Researcher: The target is an XRE family transcriptional regulator from Planctomycetota.

Target sequence: MQRHKDRRDRQMTPKRKDPDLSTYQGRCGLRLRTLRERKGITVEELADKLGVSYGAVYRWERGDADPPLRFFPQLATLFGLKSPRLILSAD

Starting nanobody, numbered sequentially: QVQLVESGGGSAQPGGSLRLSCAVSGSTGGIHSAGWFRQAPGKQRELVARIRSYEGETNYADSVKGRFTISRDNGWNTVYLQSNSLKPEDSAVYYCNVEVDNDDDGGLEDYWGQGTQVTVSS

Structure prediction before any mutation:
């Protein structure tokens, strides 16, 4: 995975740095992002529903921080999953 | 770099009002949103109010809707929280938050003030 100094595009595209997929935390971050995007939920909408900063959700999705376990039931509901444990990456 | 300094905290009686201010300085281009969070002893930090630069959209915690109003000046130099009809459960340290585009990593970078204490007597 490669870091670049890019200005965030004013087109507001979701073109962000991918998490480090060689680590489990990075794979969990990508899974969280994928689940959110499949439901068409923006980072802002998710953060508003959870009452956290937008930066927190971005850090979770990069694998730079973990979402607190207290949110897993709500995340599962928002993402249409049958169980909170399905928030975590299977691998 | 963005620096945030809160003011306007203090003591209030139940039913009273306080106006919190957040002075925003530094490299403030690209501000996406500003907000107020609070943390009472033994509790998690929680969102109180947020205002977005896009169309001035606001979001409030259910516990403060109708009582608190977030606002800002045109230049994002100051963000305000007008806190009316205060209750003892509003007692907490209040933190200002600003979120800006992260040019290095994408997404948004958040900045936090050091906090200002609000105490509503029981």
């Amino acid at each position: 995975m490669q870091r670049h100094k890019d200005r965030r595009d004013r087109q507001m595209t979701p073109k962000r740095k991918d998490p480090d997929l060689s680590t489990y935390q990075g794979r969990c971050g990508l899974r969280l992002r994928t689940l959110r995007e499949r439901k068409g939920i923006t980072v802002e909408e998710l953060a508003d529903k959870l009452g956290v900063s937008y930066g927190a959700v971005y850090r979770w999705e990069r694998g730079d921080a973990d979402p607190p376990l207290r949110f897993f039931p709500q995340l599962a509901t928002l993402f249409g999953l049958k169980s909170p444990r399905l928030i975590l990456s299977a691998d | 770099q963005v620096q945030l300094v809160e003011s306007g905290g203090g003591s209030a009686q139940p039913g009273g009002s306080l106006r919190l201010s957040c002075a925003v300085s530094g490299s403030t281009g690209g501000i996406h949103s500003a907000g107020w969070f609070r943390q009472a002893p033994g509790k998690q930090r929680e969102l109180v109010a947020r205002i977005r630069s896009y169309e001035g959209e606001t979001n409030y915690a259910d516990s403060v809707k109708g009582r608190f109003t977030i606002s800002r000046d045109n230049g994002w130099n100051t963000v305000y929280l007008q806190s009316n009809s205060l209750k003892p459960e509003d007692s907490a340290v209040y933190y200002c938050n600003v979120e800006v585009d992260n040019d290095d990593d994408g997404g948004l970078e958040d900045y936090w003030g050091q906090g200002t204490q609000v105490t509503v007597s029981s």

Modeller: All structures and binding outcomes here are computed predictions, not measurements.

Researcher: The first candidate makes L108R and D110S in the nanobody's CDR3. L108 rests against target Y54 and Y58, while D110 hydrogen-bonds to target S53 and forms a salt bridge with R59. What happens?

Modeller: Predicted binding is greatly reduced, and no reliable pose emerges. Removing an acid and adding a base probably suits this arginine-bearing surface badly.

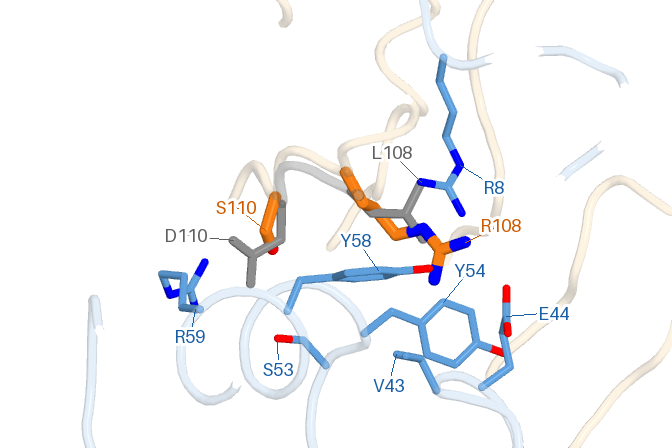
L108R and D110S overlaid on the earlier pose near target Y54, Y58 and R59, with old side chains gray, new ones orange and target residues blue. The close-ups each come from a single predicted structure, whose polar contacts are dashed; the description keeps to bonds found in a majority of the models.

Researcher: What about R50V with D101Q? In CDR2, R50 pairs with target D48, hydrogen-bonds to the V52 backbone and lies against Y54. D101 has no lasting contact.

Modeller: Predicted affinity falls sharply, leaving the placement uncertain. Valine cannot supply arginine's charge or hydrogen bonds, making R50V the likelier cause.

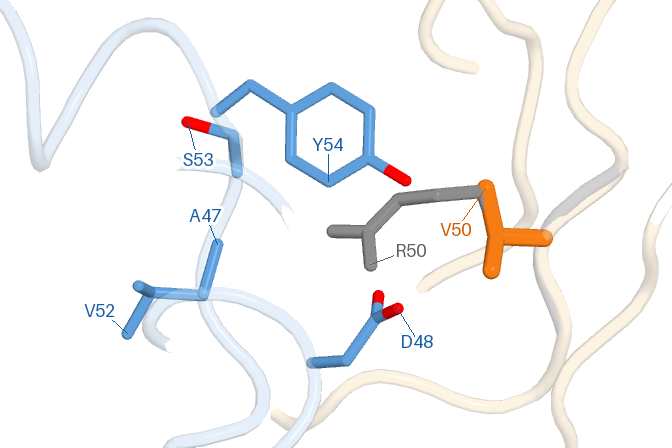
R50V overlaid on the earlier pose, near target D48, V52 and Y54.

Researcher: And E55K with G106F? The nanobody's E55 makes no steady contact, and G106 grazes target R62.

Modeller: This is a poorer predicted binder, with no dependable pose. The old contacts don't explain why, though glycine's flexibility may matter to CDR3.

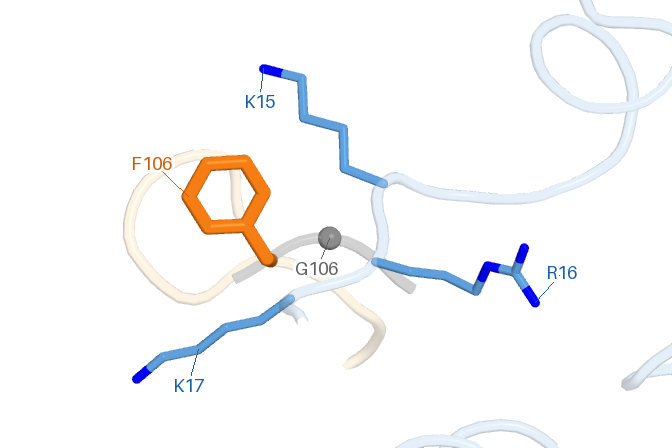
G106F near target K15, R16 and K17.

Researcher: Suppose we make D103Y and D110Y. D103 touches target R7, and D110 holds S53 and R59.

Modeller: That is predicted to diminish binding greatly, and the complex is unresolved. Tyrosine cannot form the salt bridge to R59, which may explain much of the loss.

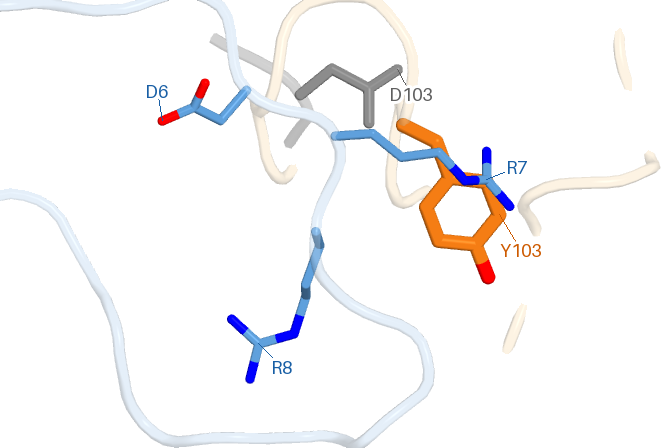
D103Y overlaid on the earlier pose, near target D6, R7 and R8.

Researcher: Next come E99V and G107Y in CDR3. E99 sits against target S53 and Y54 and hydrogen-bonds to the backbone of Y54 and G55. G107 brushes R16 and Y58.

Modeller: Predicted affinity drops steeply, without a clear docking position. Valine's side chain cannot accept those hydrogen bonds, and tyrosine may crowd the loop.

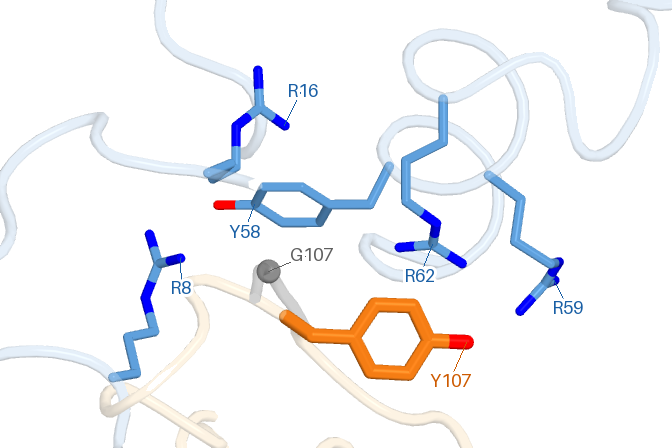
G107Y overlaid on the earlier pose, near target R16, Y58 and R62.

Researcher: How do L108W and D110L fare, replacing the leucine on target Y54 and Y58 and the aspartate at S53 and R59?

Modeller: They give a much poorer predicted binder that cannot be placed reliably. Losing the aspartate's polar contacts could be enough, so tryptophan's own effect remains unknown.

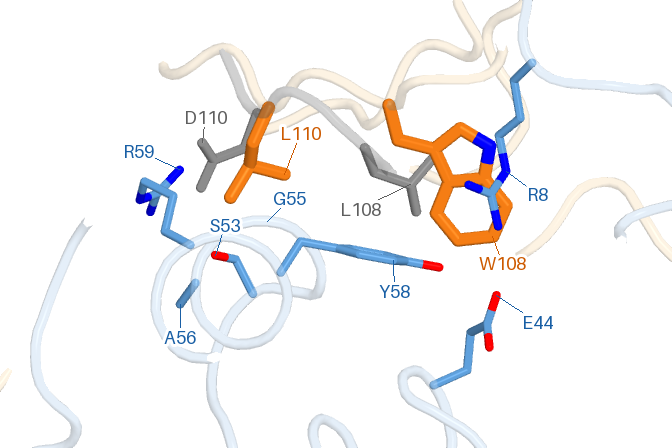
L108W and D110L overlaid on the earlier pose, near target S53, Y58 and R59.

Researcher: Take E99Q with D105S. E99 binds the target backbone at Y54 and G55, and D105 forms a salt bridge with target K17.

Modeller: Predicted binding is strongly reduced, and the pose is doubtful. Glutamine keeps glutamate's shape but not its charge, which may matter beside backbone NH groups at the start of a helix. The K17 pairing is removed too, so the cause is ambiguous.

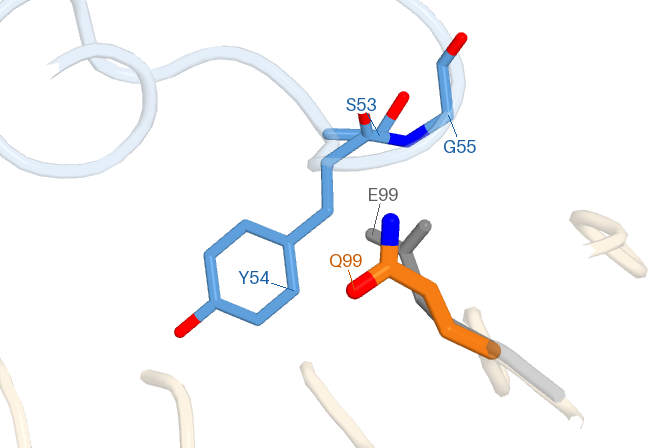
E99Q overlaid on the earlier pose, near target S53, Y54 and G55.

Researcher: What of G107S and L108E? The glycine skims target R16 and Y58, and the leucine meets both tyrosines, Y54 and Y58.

Modeller: The pair is expected to reduce affinity, with no trustworthy pose. A charged group probably covers those aromatic rings less well than leucine.

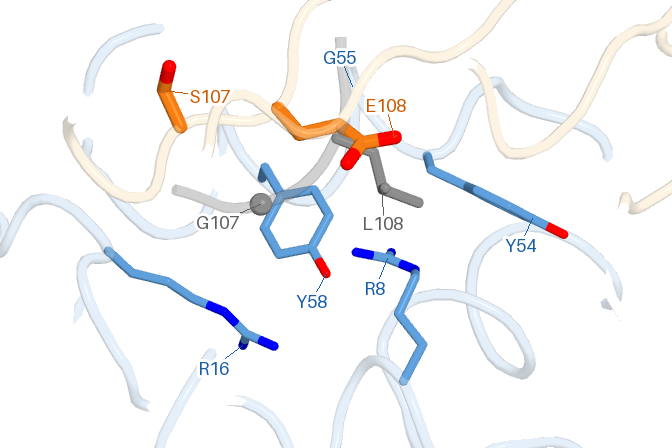
G107S and L108E near target R16, Y54 and Y58.

Researcher: Now R50Y, E99D and D103H together. R50 engages target D48, V52 and Y54, E99 engages S53 through G55, and D103 touches R7.

Modeller: Predicted affinity falls a long way, and no convincing complex forms. Tyrosine lacks the charge for D48, and aspartate may be too short to reach the target backbone.

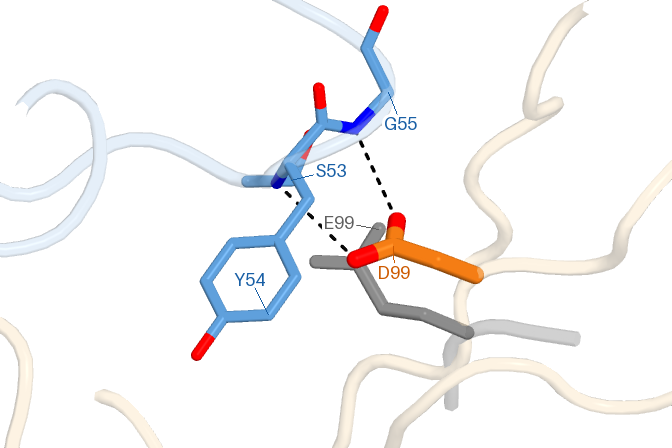
E99D near target S53, Y54 and G55.

Researcher: Consider N59L with L108F. N59, in CDR2, leans on target D48, and L108 on Y54 and Y58.

Modeller: Predicted binding is improved, and this replaces the starting nanobody as the working design. The pose shifts: L59 still meets D48, F108 contacts target R7, E44 and Y54, and the nanobody's D105 gains a hydrogen bond to Y58. Nonpolar packing may suit both positions, but neither mutation can be credited alone.

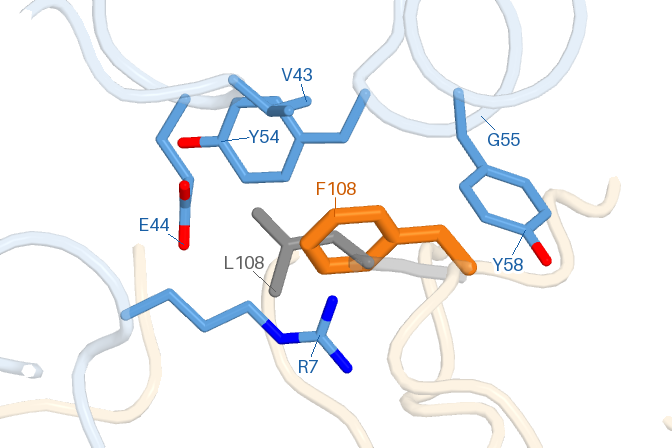
L108F near target R7, E44 and Y54.

Researcher: On that design, what do R52K, D103Q and D104N do? In CDR2, R52 now pairs with target D6 but lies near the like-charged R8. Neither aspartate has a steady contact.

Modeller: Predicted affinity rises, and all three join the working design. K52 forms a salt bridge with target D48, Q103 remains free, and N104 just reaches P14. Trading a site beside R8 for the acidic helix plausibly helps, though the other mutations may contribute.

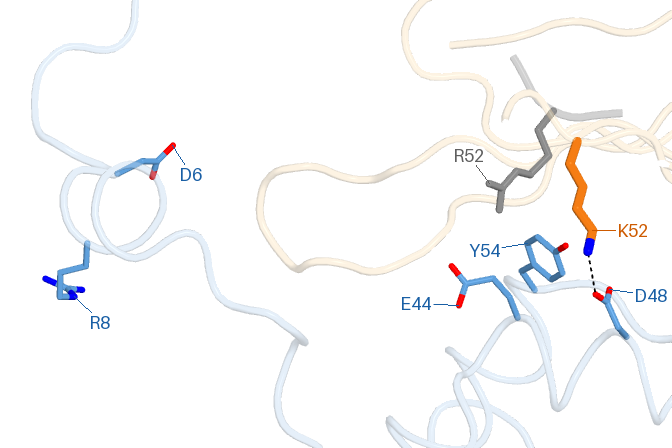
R52K among target D6, R8, E44 and D48.

Researcher: Then K52A with N97T? K52 has that bridge to target D48, and N97, in CDR3, lightly touches target S53.

Modeller: Predicted binding is far weaker, with no settled pose. Alanine cannot pair with D48, which is the simplest explanation.

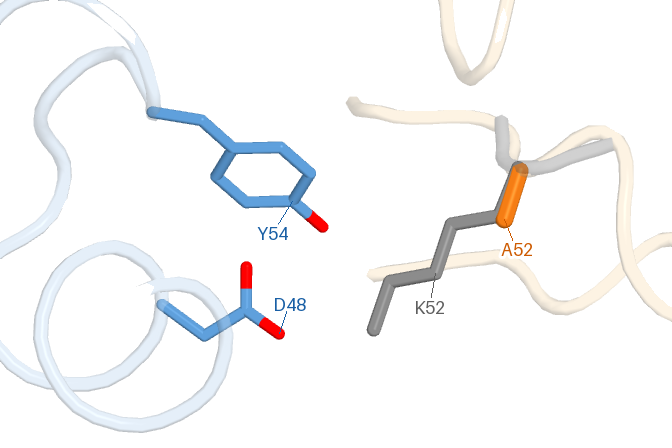
K52A overlaid on the earlier pose, near target D48 and Y54.

Researcher: How about F108R and D110E? F108 lies against target E44 and Y54. D110 hydrogen-bonds to S53 and the G55 backbone and pairs with R59.

Modeller: These are expected to reduce affinity greatly, and the binding mode is unclear. Glutamate keeps the charge but may overshoot a snug site. Arginine at 108 could equally be responsible, as it also appears in the first candidate.

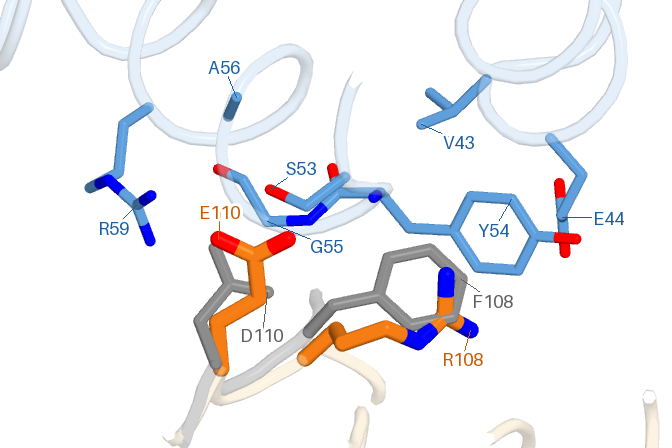
F108R and D110E overlaid on the earlier pose, near target E44, S53, Y54 and R59.

Researcher: What follows from R50G, N104P and F108G? R50 holds target D48, V52 and Y54, N104 grazes P14, and F108 covers E44 and Y54.

Modeller: The candidate is a far poorer predicted binder, lacking a credible pose. The glycines remove side chains from around Y54, probably stripping its packing, and proline may constrain CDR3.

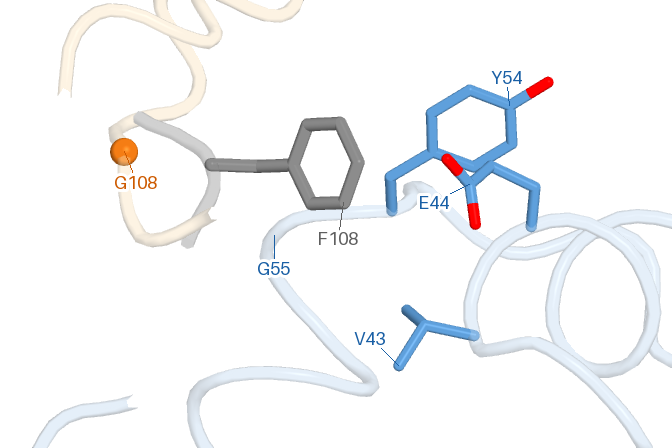
F108G overlaid on the earlier pose, near target E44 and Y54.

Researcher: And H32R with K52S? H32, in CDR1, rests on target Y54, while K52 pairs with D48.

Modeller: Predicted affinity falls heavily, and the nanobody's position is indeterminate. Serine, like alanine, gives up the salt bridge, and an added arginine at 32 apparently does not compensate.

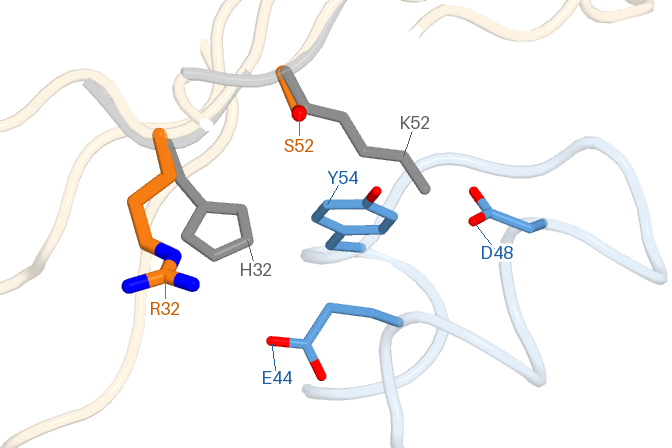
H32R and K52S overlaid on the earlier pose, near target E44, D48 and Y54.

Researcher: What about D105N with F108L? D105 makes a backbone hydrogen bond with target R16, touches K17 and hydrogen-bonds to Y58. F108 contacts E44 and Y54.

Modeller: They are predicted to boost binding and are carried forward. N105 bonds backbone to backbone with target K17 and rests against R62. The restored L108 meets Y54 and Y58 again, and the nanobody's H32 gains contact with E44. The loop may settle better this way, and the result suggests that neither phenylalanine at 108 nor an acid at 105 is essential.

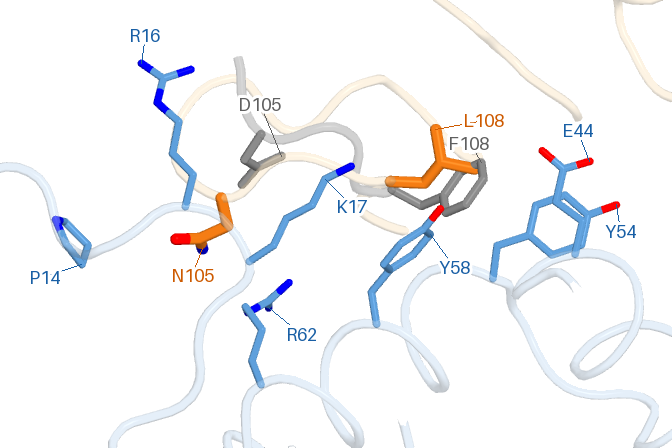
D105N and F108L near target K17, Y54, Y58 and R62.

Researcher: Which design is best overall?

Modeller: That last one, which carries R52K, N59L, D103Q, D104N and D105N. It is a far better predicted binder than the start, and its interface is modelled with confidence.

Final sequence: QVQLVESGGGSAQPGGSLRLSCAVSGSTGGIHSAGWFRQAPGKQRELVARIKSYEGETLYADSVKGRFTISRDNGWNTVYLQSNSLKPEDSAVYYCNVEVDNQNNGGLEDYWGQGTQVTVSS

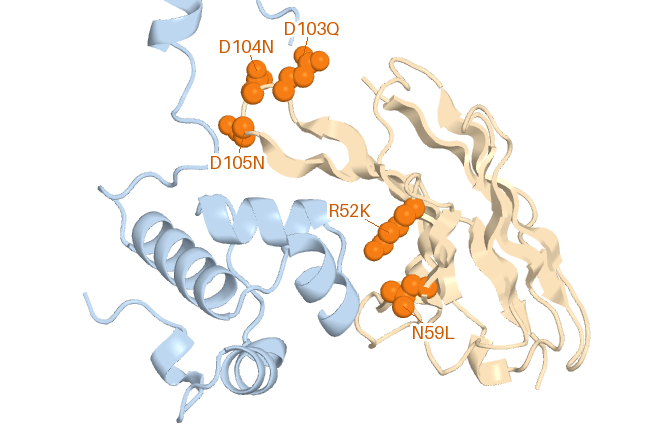
The final complex, with the target pale blue, the nanobody pale orange and side chains differing from the start as orange spheres.

Researcher: What does this target want from a binder?

Modeller: The predictions favor surrounding target Y54 with the nanobody's H32, R50, E99 and L108, and matching the charges on either side. Basic R50 and K52 face target D48, and K52 and H32 also engage E44. Acidic E99 meets the target backbone at Y54 and G55, while D110 holds S53 and R59.

Position 108 suits leucine or phenylalanine, and leucine at 59 and neutral amides at 103 to 105 fit as well. The framework supports all this, with F37 and W112 on target S53, L47 on G51, and Q44 hydrogen-bonding to R70.

The predictions argue against removing the positive charge at 50 or 52, changing the acids at 99 or 110 even conservatively, putting a charge or glycine at 108, or enlarging the glycines at 106 and 107. Because mutations always come in groups here, each single-position preference remains an inference.